Target, an N-acetyltransferase domain-containing protein from Hyphomicrobiales: MIASSPRLIFEAMETRHAPHFYALNNDPQVMQYFPSTLDHAATDAFIARVMAHRAAHGFGLETVFLADTGAFAGFICLLTADFAAPFTPAVEIGWRLMPQVWGRGLAPEGARAALAFGFGELGLEEIVSFTAKSNIASIRVMQKIGMHHRPEDDFDHPALAAGDRLRRHVLYRMRAADFENFSHINET

Starting binder, a nanobody (VHH): EVQLVESGGGLVQPGGSLRLSCAASGRTLSTFNVGWYRQAPGKGRELVAGIFRRDSGIGYADSVKGRFTISRDNAKNTLYLQMNSLRPEDTAVYYCAFFPSVGLDALLVGDDYWGQGTLVTVSS

The predicted pose of the binder on its target:
Amino acid sequence: MIASSPRLIFEAMETRHAPHFYALNNDPQVMQYFPSTLDHAATDAFIARVMAHRAAHGFGLETVFLADTGAFAGFICLLTADFAAPFTPAVEIGWRLMPQVWGRGLAPEGARAALAFGFGELGLEEIVSFTAKSNIASIRVMQKIGMHHRPEDDFDHPALAAGDRLRRHVLYRMRAADFENFSHINET
Amino acid sequence: EVQLVESGGGLVQPGGSLRLSCAASGRTLSTFNVGWYRQAPGKGRELVAGIFRRDSGIGYADSVKGRFTISRDNAKNTLYLQMNSLRPEDTAVYYCAFFPSVGLDALLVGDDYWGQGTLVTVSS
Repeated sequence: MIASSPRLIFEAMETRHAPHFYALNNDPQVMQYFPSTLDHAATDAFIARVMAHRAAHGFGLETVFLADTGAFAGFICLLTADFAAPFTPAVEIGWRLMPQVWGRGLAPEGARAALAFGFGELGLEEIVSFTAKSNIASIRVMQKIGMHHRPEDDFDHPALAAGDRLRRHVLYRMRAADFENFSHINET
Repeated sequence: EVQLVESGGGLVQPGGSLRLSCAASGRTLSTFNVGWYRQAPGKGRELVAGIFRRDSGIGYADSVKGRFTISRDNAKNTLYLQMNSLRPEDTAVYYCAFFPSVGLDALLVGDDYWGQGTLVTVSS
């Protein structure tokens, strides 16, 4: 389980969280870098996959709430990425937050807590993050949390057809040693 | 096209056993993450057990751990759930599901595949 951050409380995703994810996955601003929004059935399938992941691996997606109000904020995750690509299999860090909480530094805060859990408690050697090249907001979060990008690591996602607006992805990496150094620099 | 056909449900006494099968066609089972889910009346669908592709992990819900066993026969392209020591609270419709992708990239691929379900009733 990811440890609480100053403004965020984490819970392992469960079926009782479904109404929150219906709202999140049906929001076109949230979903603009995915092929479409999701209806209830597609969101239930997403929750089922994530719960299966936690059952198999002992980690997964965490539902995120604001510590001060208890309001649903979105999710932060560590999930396996095992599609066909030169860097897979890998452990991916990801996030999606409700528009109401954007612009407050919450995604970097939650992502740093997830990195600490992944490198610390899970003992991972490397964590990756990837998104459509056009997703500037998520790329900036990857940069703010100290992940590194090389242009030669850019890839076309094999699940998407040639010419798809989302096909070209950037890949960011962070090794455990890089996290240790970055964490010391960013402490007061 | 992928088709999933569950079988093996039925009425059983508390303490009894059942074995569920999910025959897959249209794709090779070993290329998917696969699992059994159940839904009791008035409740949401919940995970029972899952196998990740290339045998990278197996997980059980706490409520069934030690009583149920998930397994896969790649030669028969079939997923199984052995259910022992059944209890009335195990009464539900049981579904098998194949997930062609894992993680956030699953939102970039097509829909997951679900069977139509097989009813298990545990009653005196």

The site comprised a helical stretch of the target (F46 to H57), a strand surface (F75, C77, L79, E92 and G94), and loops bearing F34, D82, F83 and H157. The starting nanobody met the helix with its framework and CDR2, while CDR3 reached across helix, strands and loops. Residues are numbered sequentially along each chain, not by an antibody scheme. All structures and binding outcomes described here were computed rather than measured.

The first round combined the binder mutations L104->Y and D112->E, and in silico the variant's affinity declined relative to the parent, the best design at that point. In the parent's CDR3, L104 lay against target F46, F75, C77, L79, E92 and G94, and D112 formed a salt bridge with target R49. Tyrosine may have been too bulky or polar for this largely apolar pocket, but the variant could not be placed reliably, and the two effects were not separable.

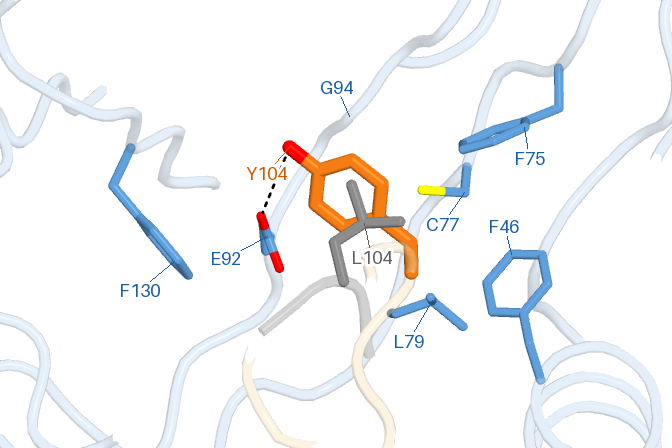
L104->Y, with the old side chain in gray, the new one in orange, and target residues including F46, F75, L79 and E92 in blue. Each close-up shows one of several predicted models, with close polar atoms joined by dashes; the text follows the consensus of the predictions, so the two can differ.

The second round tested G59->L in CDR2, and the predicted verdict was a loss. Binder G59 only grazed target A55 and A56. No dependable model of the variant emerged, although a leucine might have crowded the helix or disturbed a backbone conformation suited to glycine.

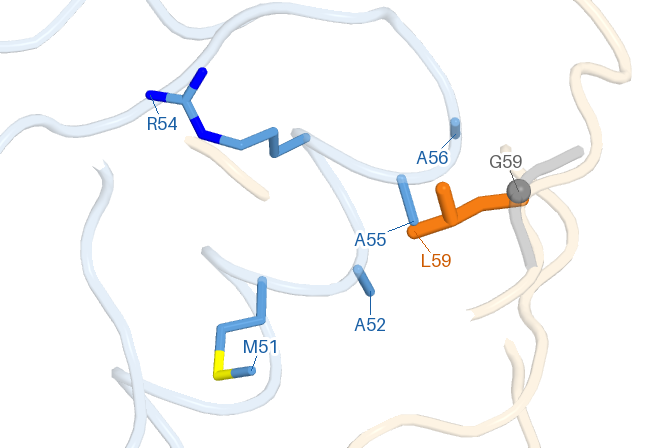
G59->L, overlaid on the parent's pose, near target A52, A55 and A56.

Introduced into the binder in the third round, F99->A compromised the predicted affinity. The ring of this CDR3 residue had rested against target R49, whose long side chain and flat guanidinium group suit an aromatic partner. Alanine presumably could not supply that surface, though the variant's binding geometry remained uncertain.

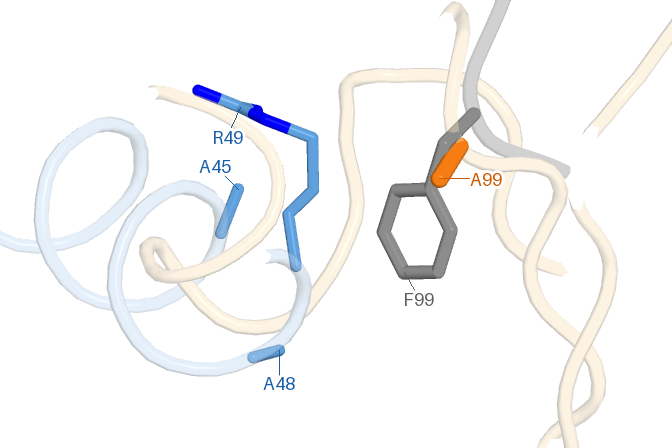
F99->A, overlaid on the parent's pose, with target A45, A48 and R49.

In the fourth round, the computed affinity of G59->Y fell below that of the parent. No trustworthy placement showed what became of the glycine's marginal contact with target A55 and A56. Since an aliphatic and an aromatic replacement had both fared worse, the position probably had little tolerance for bulk.

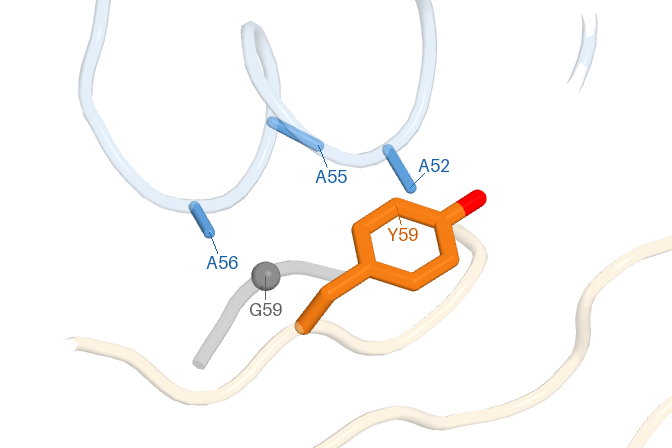
G59->Y beside target A52, A55 and A56.

The fifth round paired R53->Q with F99->L, and the prediction was a large loss. Glutamine lacks the charge with which R53, in the binder's CDR2, had formed a salt bridge to target D82, and leucine lacks the ring that had met target R49. Either change could have mattered, and the variant gave no reliable complex to distinguish them.

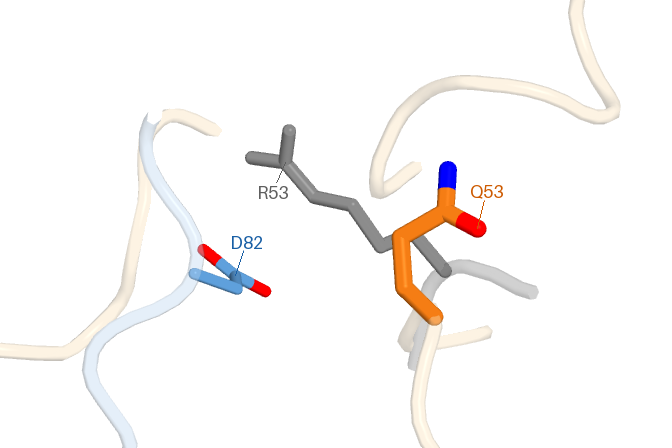
R53->Q with target D82.

Introduced together in the sixth round, N33->G and L104->K severely compromised the modelled affinity. Binder N33, in CDR1, had only brushed target D82, whereas L104 had occupied the pocket over the strands. Burying a lysine there would plausibly be costly, even with target E92 nearby. However, the variant's position was unresolved, and the glycine may also have contributed.

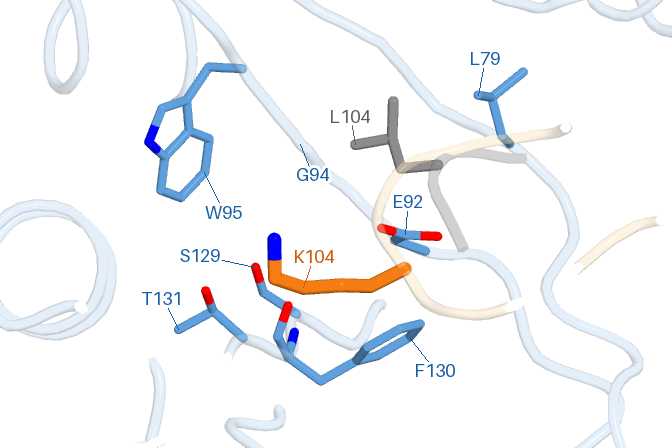
L104->K, overlaid on the parent's pose, among target L79, E92, G94 and F130.

In the seventh round, the affinity of the S101->E variant declined in silico. This CDR3 serine had made only glancing contact with target R49. A glutamate might in principle pair with that arginine, but it could also be repelled by target D82. Without a credible model of the complex, the cause stayed open.

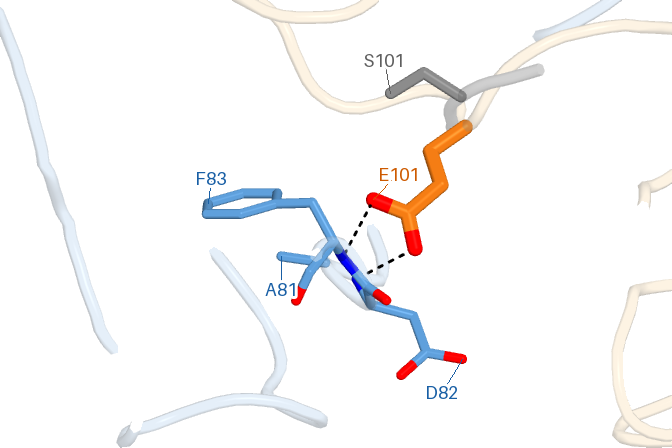
S101->E near target A81, D82 and F83.

The eighth round assessed D105->L in CDR3, and the computed verdict was a gain. The aspartate had lain against target F83 and H157; the leucine kept H157 and met F34 and L160 in place of F83. An apolar side chain probably suited these aromatic and aliphatic neighbours better than a carboxylate did. Elsewhere, the backbone of binder V102 gained hydrogen bonds to target D82, and binder G103 bonded to target T80 backbone to backbone, while binder L104 ceased to pack against target E92. This variant became the parent.

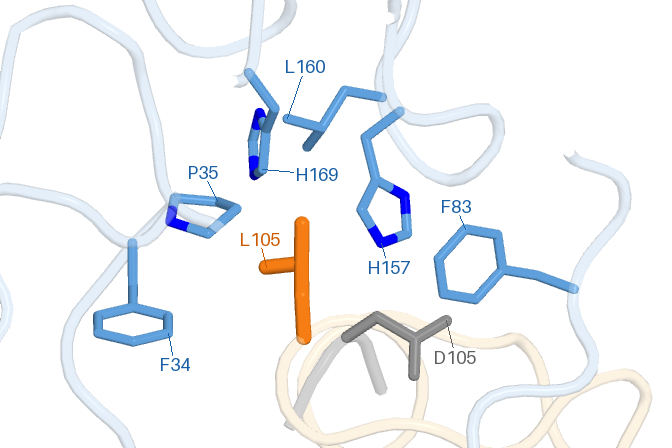
D105->L with target F34, F83, H157 and L160.

Added to that parent in the ninth round, V102->F and A106->Y greatly improved the predicted affinity. Binder V102 had leaned on target D82, whereas phenylalanine reached target R49, H53 and L79, spanning helix and strand while retaining the backbone bonds to D82. Binder A106 by then scarcely touched target H157; tyrosine lay against target F83, H157 and A159 and hydrogen-bonded to the A159 backbone.

Binder S101 and L105 also gained contact with target F83 and A159, respectively, although the bond to target T80 was lost. Both CDR3 rings appeared to fill space that small residues had left vacant, but neither could be credited alone. Both were carried forward.

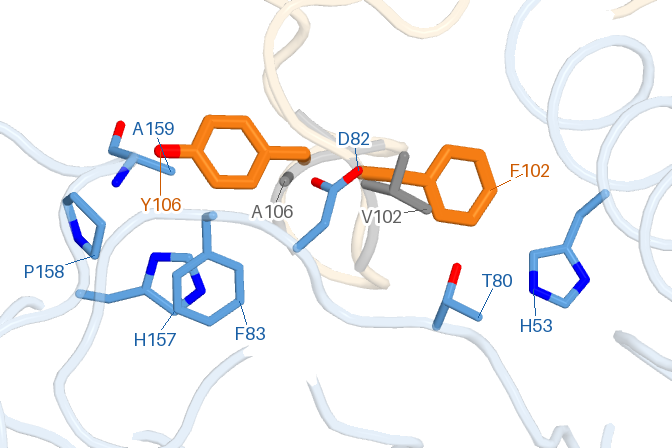
V102->F and A106->Y with target H53, D82, F83, H157 and A159.

In the tenth round, the modelled affinity of L107->Y dropped far below that of the parent. This CDR3 leucine had been nestled against target F46 and R49 on the helix. The variant could not be positioned with confidence, but a longer, rigid side chain ending in a hydroxyl may simply not have fitted.

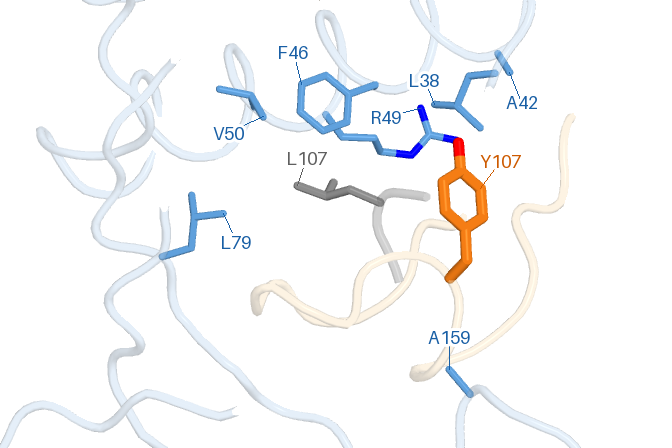
L107->Y, overlaid on the parent's pose, among target L38, F46, R49 and V50.

The eleventh round examined G57->A in CDR2, and the prediction was a gain. Where glycine had only skimmed target A56 and H57, alanine packed against both, suggesting that a methyl group filled a small gap. Binder D55 also gained a hydrogen bond to target H57, binder R54 met target P89, and the backbone of binder S101 bonded to target R49. Binder R53 and D112 lost their packing against target D82 and R49, respectively. The mutation was retained in the new parent.

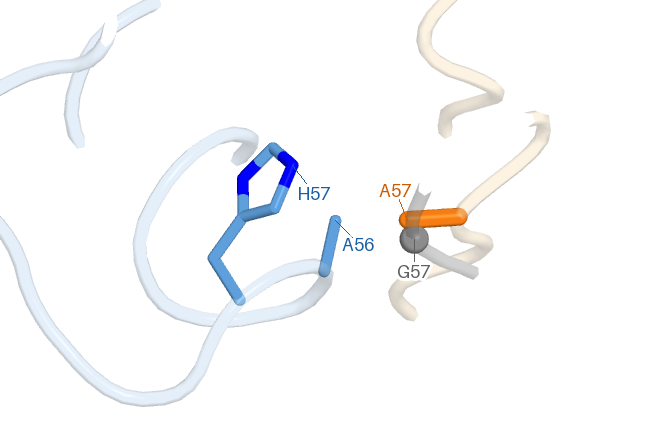
G57->A beside target A56 and H57.

Introduced in the twelfth round, L108->F sharply reduced the expected affinity. In the parent, this CDR3 leucine sat among target M31, F34, L38, F46 and R96. Phenylalanine kept most of these neighbours, exchanging R96 for F75. Meanwhile, binder L105 traded target A159 for F34, and binder S101 lost its backbone bond to target R49. The larger ring may therefore have displaced the loop, despite matching the apolar character of the pocket.

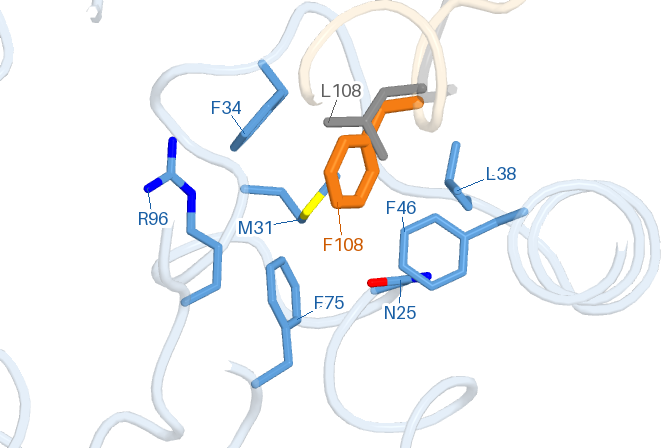
L108->F among target M31, F34, L38, F46, F75 and R96.

The thirteenth round combined Y106->M with L108->F, and in silico affinity declined steeply relative to the parent. Methionine still touched target A159, but lacked the tyrosine's hydrogen bond to it and its packing against target F83 and H157. Binder F108 kept the leucine's partners, and binder L105 again shifted from target A159 to F34. Target R49 now bonded to the binder backbone at M106 and L107 instead of S101. Because L108->F alone had been very damaging, the cost of the methionine could not be established.

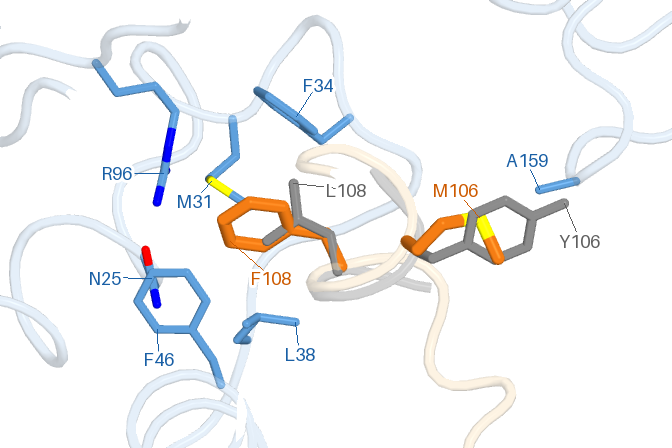
Y106->M and L108->F with target M31, F34, F46, R96 and A159.

The fourteenth round evaluated F52->I with L105->H, and the computed verdict was a large loss. In CDR2, binder F52 had covered target A52, H53, A56 and H57, of which isoleucine kept only A56 and H57. In CDR3, histidine gave up the leucine's contacts with target H157, A159 and L160 for F130. Binder D55 and A57 also lost their interactions with target H57, and binder N33 its hydrogen bond to target D82. Gains elsewhere, including a bond from framework Y37 to the backbone of target A48, apparently did not compensate. Neither mutation was tested alone.

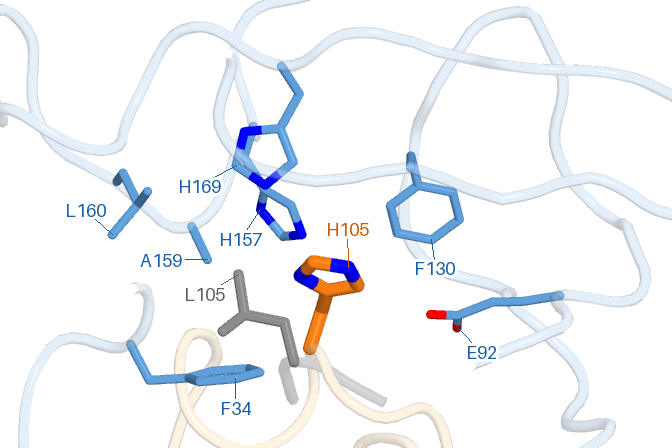
L105->H with target F130, H157, A159 and L160.

Placed in the binder in the fifteenth round, L104->H greatly weakened the predicted affinity. Leucine had rested on target F75, C77 and L79, whereas histidine lay against target F34 and F130, keeping the backbone bond to target E92 and adding one from its side chain. Binder A57 lost contact with target H57, and binder S101 its bond to target R49. The new polar interaction seemed a poor exchange for hydrophobic packing on the strands, consistent with the tyrosine and lysine variants at this position.

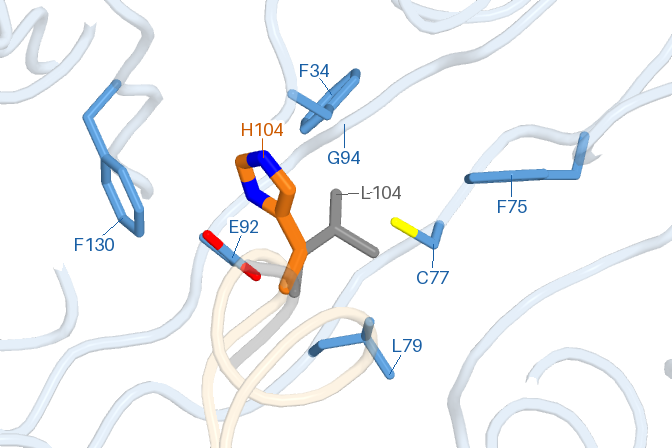
L104->H among target F34, F75, C77, L79, E92 and F130.

The best design overall was thus that of the eleventh round, which carried G57->A, V102->F, D105->L and A106->Y. Its interface was modelled with confidence, and it was predicted to bind far better than the starting nanobody.

Final binder: EVQLVESGGGLVQPGGSLRLSCAASGRTLSTFNVGWYRQAPGKGRELVAGIFRRDSAIGYADSVKGRFTISRDNAKNTLYLQMNSLRPEDTAVYYCAFFPSFGLLYLLVGDDYWGQGTLVTVSS

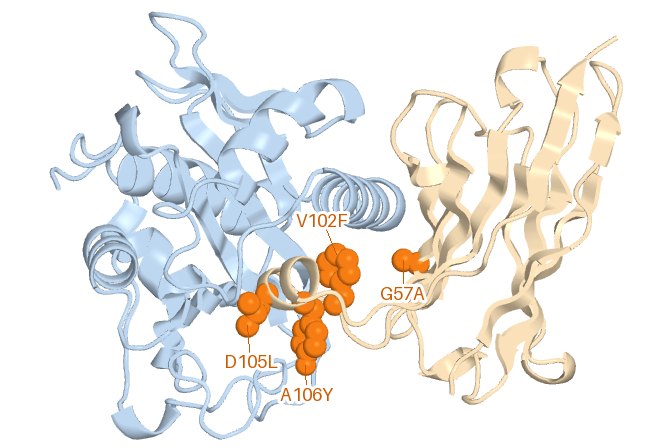
The whole final complex, with the target in pale blue, the binder in pale orange, and the side chains changed from the start as orange spheres.

Taken together, the predictions favored a binder whose CDR3 presented hydrophobic side chains of closely matched size. Leucine was preferred at binder position 104 over the target's strands, at 105 against target H157 and L160, and at 107 and 108 around target F46. Aromatic rings were favored at binder position 99, against target R49, and as a pair at 102 and 106, reaching target H53 and L79 on one side and F83 and H157 on the other. In CDR2, the best design held the helix with F52 and a small alanine at 57, and kept the positive R53 opposite target D82.

The predictions disfavored polar or charged replacements at binder position 104, aromatic enlargement at 107 or 108, bulk at 59, truncation at 99 and glutamate at 101. Added volume was favored at some loosely contacting positions, but not where a leucine was already well seated.